# Substitutions in a minibinder against an Alcaligenes pirin family protein

Target, the pirin family protein or one domain of it: MKKVASILNPCPSLGGDDGLAARTLFSHQDHADRHSPFLRLNYAAPTHYSPHSRRHKVHGSAQRGFETVTLVYQGELEYRDSTGQSGILEPGDVHWLSAASGLLYQVRHSEQFARQGGPWEMVQLWVNLPARAKSQAPSQQHLSKTQIPVRALPDESGTIRVIAGQYQEQPGAAHHHSPLLLWDIQIKAGHQACFQVPEGWNSSLLVLNGAVQVNQQTLARPSQVVLLEQEGQHIALEAHNDTRLLLLGGEPINEPVQAYGPFVMNTQQEITQALDDFDQGRFGCLG

Starting binder, 65 residues: REELFEKFREMVRERDESLQEELEAIIKDFEKSGDRERFVREIRRLFRIYPVDDEVKEEFEEILR

A model of the two together, with the target as the first chain:
Amino acid sequence: MKKVASILNPCPSLGGDDGLAARTLFSHQDHADRHSPFLRLNYAAPTHYSPHSRRHKVHGSAQRGFETVTLVYQGELEYRDSTGQSGILEPGDVHWLSAASGLLYQVRHSEQFARQGGPWEMVQLWVNLPARAKSQAPSQQHLSKTQIPVRALPDESGTIRVIAGQYQEQPGAAHHHSPLLLWDIQIKAGHQACFQVPEGWNSSLLVLNGAVQVNQQTLARPSQVVLLEQEGQHIALEAHNDTRLLLLGGEPINEPVQAYGPFVMNTQQEITQALDDFDQGRFGCLG
Amino acid sequence: REELFEKFREMVRERDESLQEELEAIIKDFEKSGDRERFVREIRRLFRIYPVDDEVKEEFEEILR
């Protein structure tokens, strides 16, 4: 059984968010090896936006060396990148952007959401790439809700959306460059569910709603991340309320992490090269 | 000095958290080193990596005056 290592809480914020009401739950700046292949997890817990006449906030930057995964639970998000791709993420949609060799990337509330207002909830996750993949061309996957496989959990205890990796024989919707899983799980109040994540993998879970007892050790609440030990394979969850959670698991990449903002490479020389490539306009333009 | 740092923080308050983190790192480095030339260079680079509109750029340059 993978024991609970710690509980991570959102950092207190006085309005310093990423422009989408999100708070950081972990980043590679603090114990990167405990989270590999994941670099950063941001969560915008449910909040309400009033109608407004233009898009509320803009988030974006040049990026190299990693992937950005965006999950919209409530509201609508518009994305654009320097390769000419753009789209709207609706509730249940996932956008998987591989920056790899580099691009410019921008997200903001959709025009429709800005006009109507309403509830807003989203997750943004940074996933590192192995060194061999950091020089590949940028790519993206817009995964609509209907493309993401859903499986029933045993004993009618709930459901699992298999975004990435595999759940039993069900492969996930996303292509990814290293062994990992990303499962969006709902468990009915009073039910239990057991999951397997390979021995030696890093794993954690983010509670989006409800309350869940993890491995008979710790009760976790909304906006908390439960970080698990690498040893063991089993994760036992007992839902006290109807619970929704996101389970992250992955094989550590075991390669150096050298970062400068949104440039995540393996060596300082590569960071210097990324800055030079950016200064020379090699990341393109937002059209 | 202290008012200068707060102005920069206000300029990015509702932008990317990674932008805010990098700004704090640049400020911390300046407080330790006193190297104004490096501070200005790094701030300018930061706002190129995280594109901002022209109004913000003008305010930034005014503060660096």

At the starting site, the binder's first loop lay along target K57–G60, and helix 2 reached target T24, R40 and W126. Helix 3 covered target S61, A62 and a largely hydrophobic patch comprising Y260–F263, L275 and F278. All structures and binding outcomes here were computed, and none was measured experimentally. Each candidate was built on, and compared with, the best design so far, termed the incumbent.

## Helix 3 and the first loop

The affinity of R15F+R48F was estimated to be far below the incumbent's. Binder R15 had hydrogen-bonded to the backbone of target V58 and G60, while R48 had rested against target F278 and formed a salt bridge with D279. Phenylalanine can supply neither polar interaction, but the candidate could not be placed reliably, and the two substitutions were not separable.

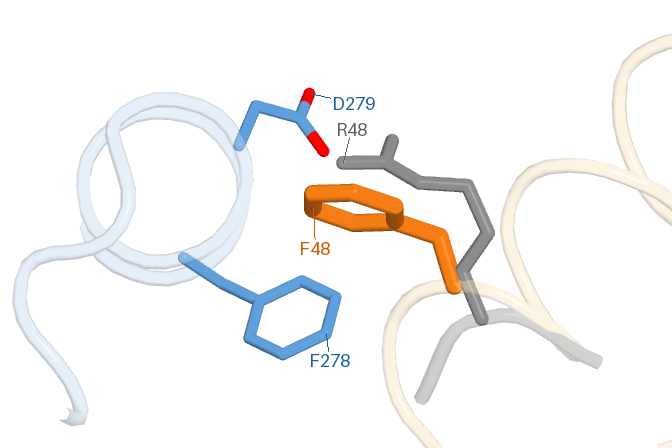
R48F overlaid on the earlier pose near target F278 and D279, with the old side chain gray, the new one orange and target residues blue. Each close-up shows one of several predicted models, with close polar atoms joined by dashes; the description keeps to bonds found in a majority of the models.

For R13K+I49Y, predicted binding was severely impaired. Binder R13 had been peripheral, whereas I49 had nestled among target Y260, P262, F263 and F278, its backbone hydrogen-bonded to that of A62. No dependable pose emerged, but tyrosine may have been too bulky or polar for this pocket.

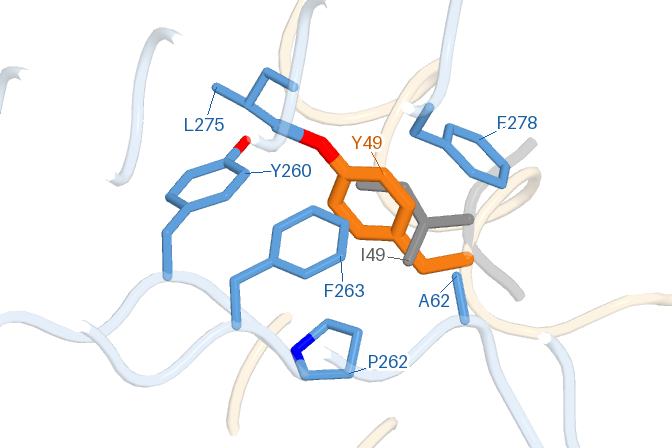
I49Y with target A62, Y260, P262, F263 and F278.

## The first loop and helix 2

E14S+R15I+Q20R+E22N had essentially no effect on predicted binding. The binder gave up E14's salt bridge to target K57 and the hydrogen bonds from R15 and E22 to the target backbone, while position 20 stayed off the interface. Binder R13 gained contact with target L14. The lost bonds therefore appeared dispensable in this combination.

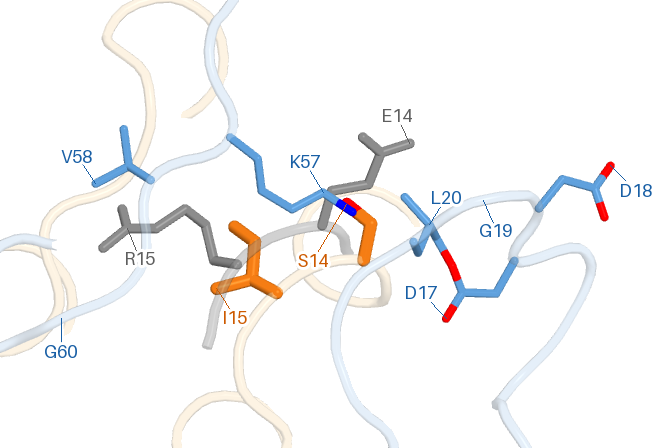
E14S+R15I with target D18, L20, K57, V58 and G60.

With E21Q+E22Q, the binder's modelled hold was about unchanged. Binder position 21 traded a salt bridge with target R40 for a hydrogen bond to Q29, and position 22 moved from target G261 to Y260. The pose shifted, breaking first-loop bonds but pairing binder R45 with target D279, so gains may have offset losses.

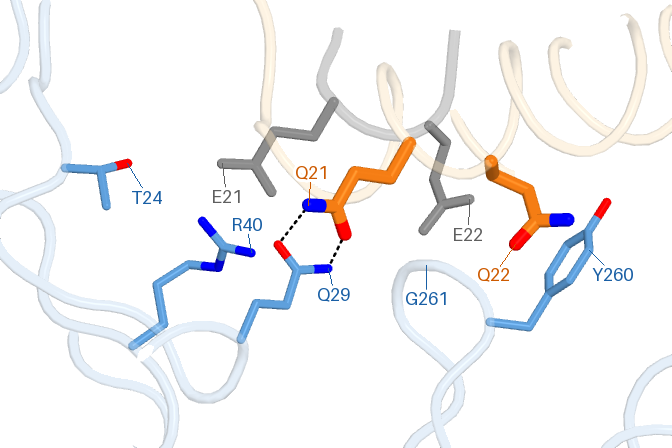
E21Q+E22Q with target Q29, R40, Y260 and G261.

The estimated affinity of D16E+S18N was close to the incumbent's. Binder E16 kept the aspartate's contacts with target H59 and G60. Binder N18 hydrogen-bonded to target R40, N42 and Q124, where serine had lain against W126, but binder E14 and R15 lost their polar links. The starting design remained the incumbent.

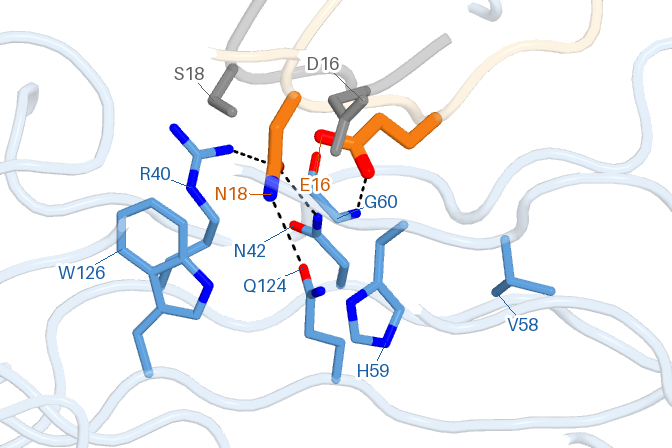
D16E+S18N with target R40, N42, H59, G60, Q124 and W126.

## The loop after helix 3, and helix 4

Modelling of V52L+L64I indicated improved binding, and it became the incumbent. Neither binder position touched the target consistently before or after, so contacts did not explain the gain. An effect on the binder's own packing was possible.

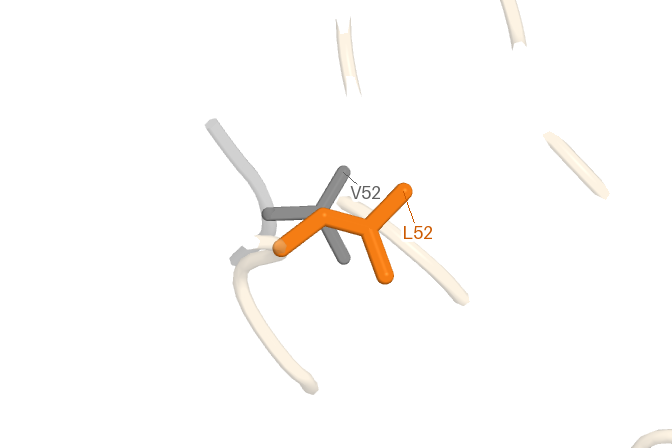
V52L, with no target residue near enough to be drawn.

## Helices 2 and 3

E17D+I49E was predicted to be strongly unfavorable. Binder E17 had hydrogen-bonded to target T24, which a shorter aspartate might not reach, and I49E would put a charge among the target's aromatic rings. No reliable pose was obtained, as with the tyrosine candidate, suggesting that position 49 needed a compact hydrophobic side chain.

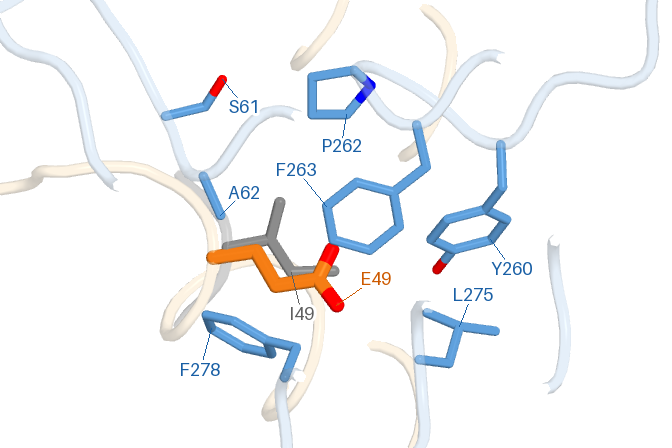
I49E overlaid on the earlier pose near target Y260, P262, F263 and F278.

With R15I+E17Y+I26F+R45K, the predicted hold loosened. In a shifted pose, binder Y17 met target A22, A44, W120 and M122 instead of T24. Binder I15 lacked the arginine's hydrogen bonds, F26 was off the interface, and K45 left target L275 and D279 for Y260. R15I had been tolerated in an earlier combination, so the other changes were likelier causes.

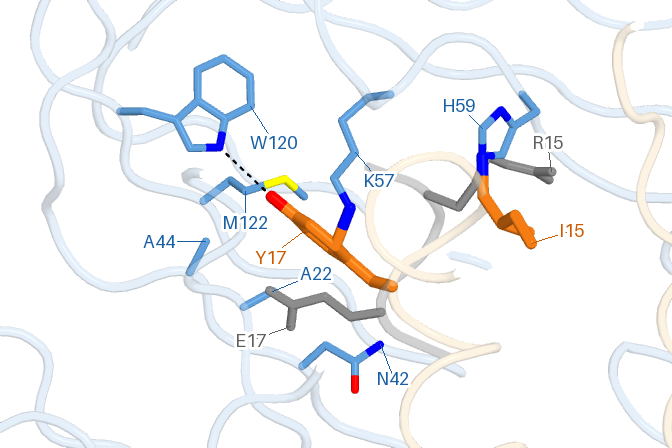
E17Y+R15I with target A22, A44, H59, W120 and M122, the old binder overlaid on the new pose.

The affinity of E17K+R48S was estimated to be lower than the incumbent's. Binder K17 lost the hydrogen bond to target T24 and only grazed S13. Binder S48 still touched target F278 but could not form a salt bridge with D279. Either loss could have contributed.

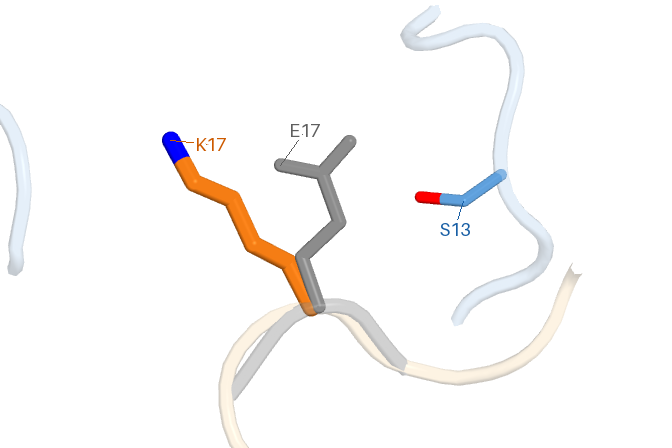
E17K near target S13, the old binder overlaid on the new pose.

## The loops around target K57–S61

For E14K+Y50F+P51L+D53E, predicted binding improved greatly, and all of these substitutions were carried forward. Binder L51 settled against target G60, S61 and L104, where proline had made only glancing contact. F50 retained the tyrosine's contacts with target S61 and P262, and both new residues made backbone hydrogen bonds to target K57. Binder K14 gave up the salt bridge to K57, and E53 had no consistent partner. Leucine's added nonpolar surface and freer backbone offered a plausible explanation, although no substitution was tested alone.

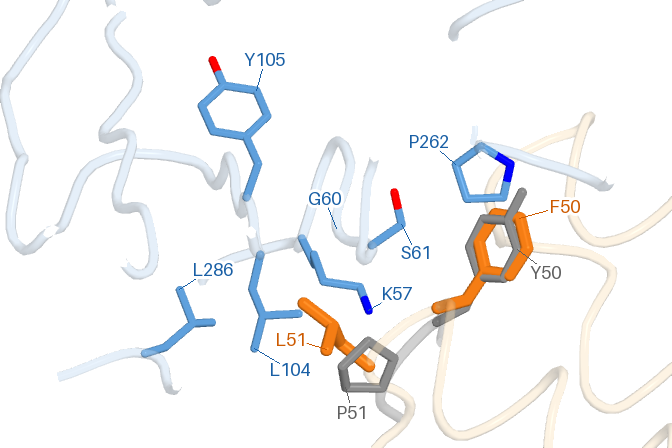
Y50F+P51L with target K57, G60, S61, L104 and P262.

## Helix 2 and neighboring positions

K14L+E17Q+L46M+L52F was unfavorable in the prediction. Binder Q17 moved from target R23 and T24 to A21 and A22, and binder D16 left target H59 for K57. M46 still lay against target Y260, while positions 14 and 52 stayed marginal. Losing the T24 interaction may again have mattered.

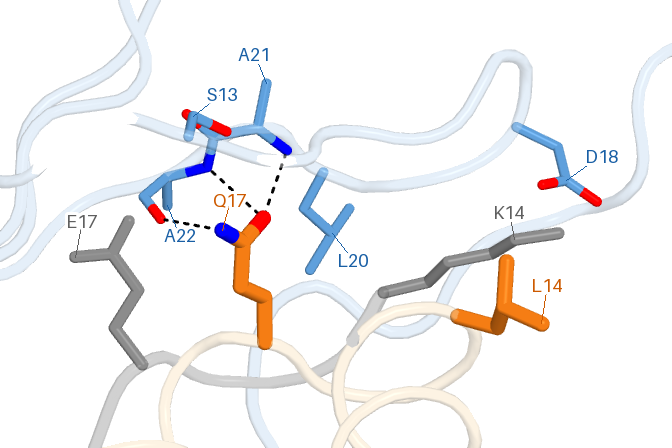
E17Q+K14L with target D18, L20, A21 and A22, the old binder overlaid on the new pose.

With E21I+I26L, the modelled hold tightened, giving a new incumbent. Binder I21 rested against target Q29, replacing a hydrogen bond to that residue and a salt bridge to R40. Binder D16 took over the pairing with R40, S18 reached target G261 and R45 reached F278, while L26 made no lasting contact. The gain may have reflected this wider rearrangement.

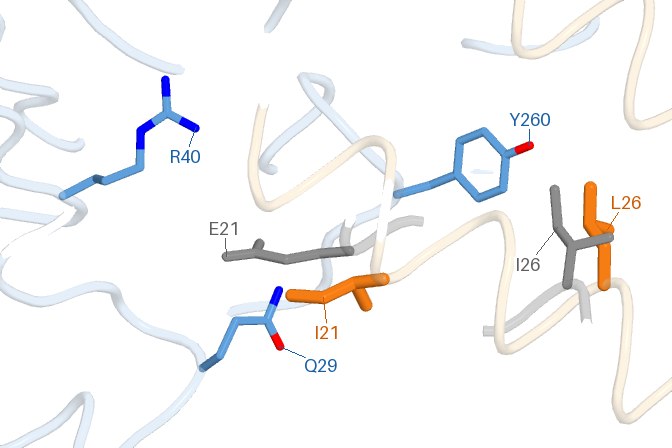
E21I+I26L with target Q29, R40 and Y260.

The affinity of R15K+E17R+E22P+L51Q was estimated to be far below the incumbent's. Binder Q51 added hydrogen bonds to target K57, S61, Y105 and Q106, and K15 remained peripheral. However, binder R17 left target T24, P22 lost the hydrogen bond to target G261, and D16 separated from target R40. Proline may also have distorted helix 2.

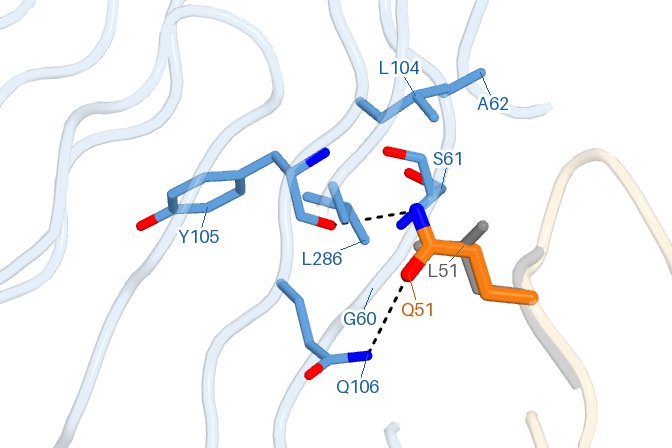
L51Q with target G60, S61, L104, Y105 and Q106.

## Helix 3 beside target Y260

Modelling of E42D+R45K indicated impaired binding. Binder D42 gained a hydrogen bond to target Y260, but K45 also turned to Y260, abandoning the arginine's contacts with L275 and F278 and its salt bridge with D279. Both candidates carrying R45K showed this move, suggesting that arginine's reach and flat charged group suited the site better.

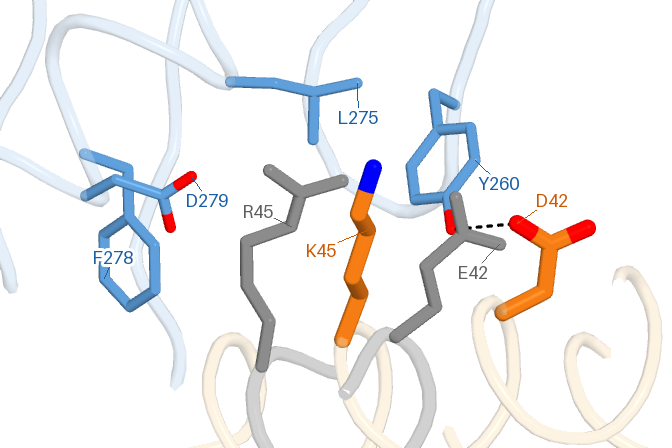
E42D+R45K with target Y260, L275, F278 and D279.

## The resulting interface

The best design combined V52L+L64I, E14K+Y50F+P51L+D53E and E21I+I26L. It had a confidently modelled interface and was predicted to bind far better than the starting design.

Final binder: REELFEKFREMVRKRDESLQIELEALIKDFEKSGDRERFVREIRRLFRIFLLEDEVKEEFEEIIR

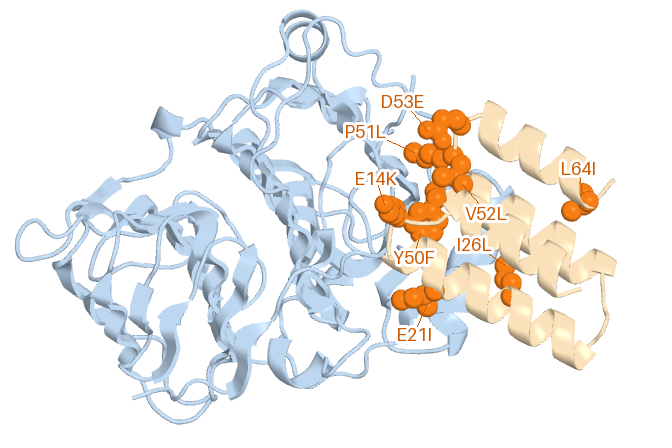
The final complex, with the target pale blue, the binder pale orange and side chains that differ from the start as orange spheres.

The predictions favored an interface carried by helix 3 and the following loop. Binder I49 supplied a compact hydrophobe for target P262, F263 and F278, flanked by nonpolar L46 at target Y260 and by F50 and L51 around target S61. Arginines at binder positions 45 and 48 each combined contact with target F278 and a salt bridge to D279. On helix 2, the favored arrangement placed glutamates at 17 and 22 by target T24 and G261 and isoleucine at 21 by target Q29, with the preceding D16 paired to target R40. Polar bonds from binder positions 14 and 15 appeared expendable.

Because substitutions were always tested in groups, these preferences remained inferences. The predictions argued against bulky or charged residues at binder position 49, replacing E17, R45 or R48, and proline within helix 2. Additional hydrogen bonds did not by themselves ensure better predicted binding.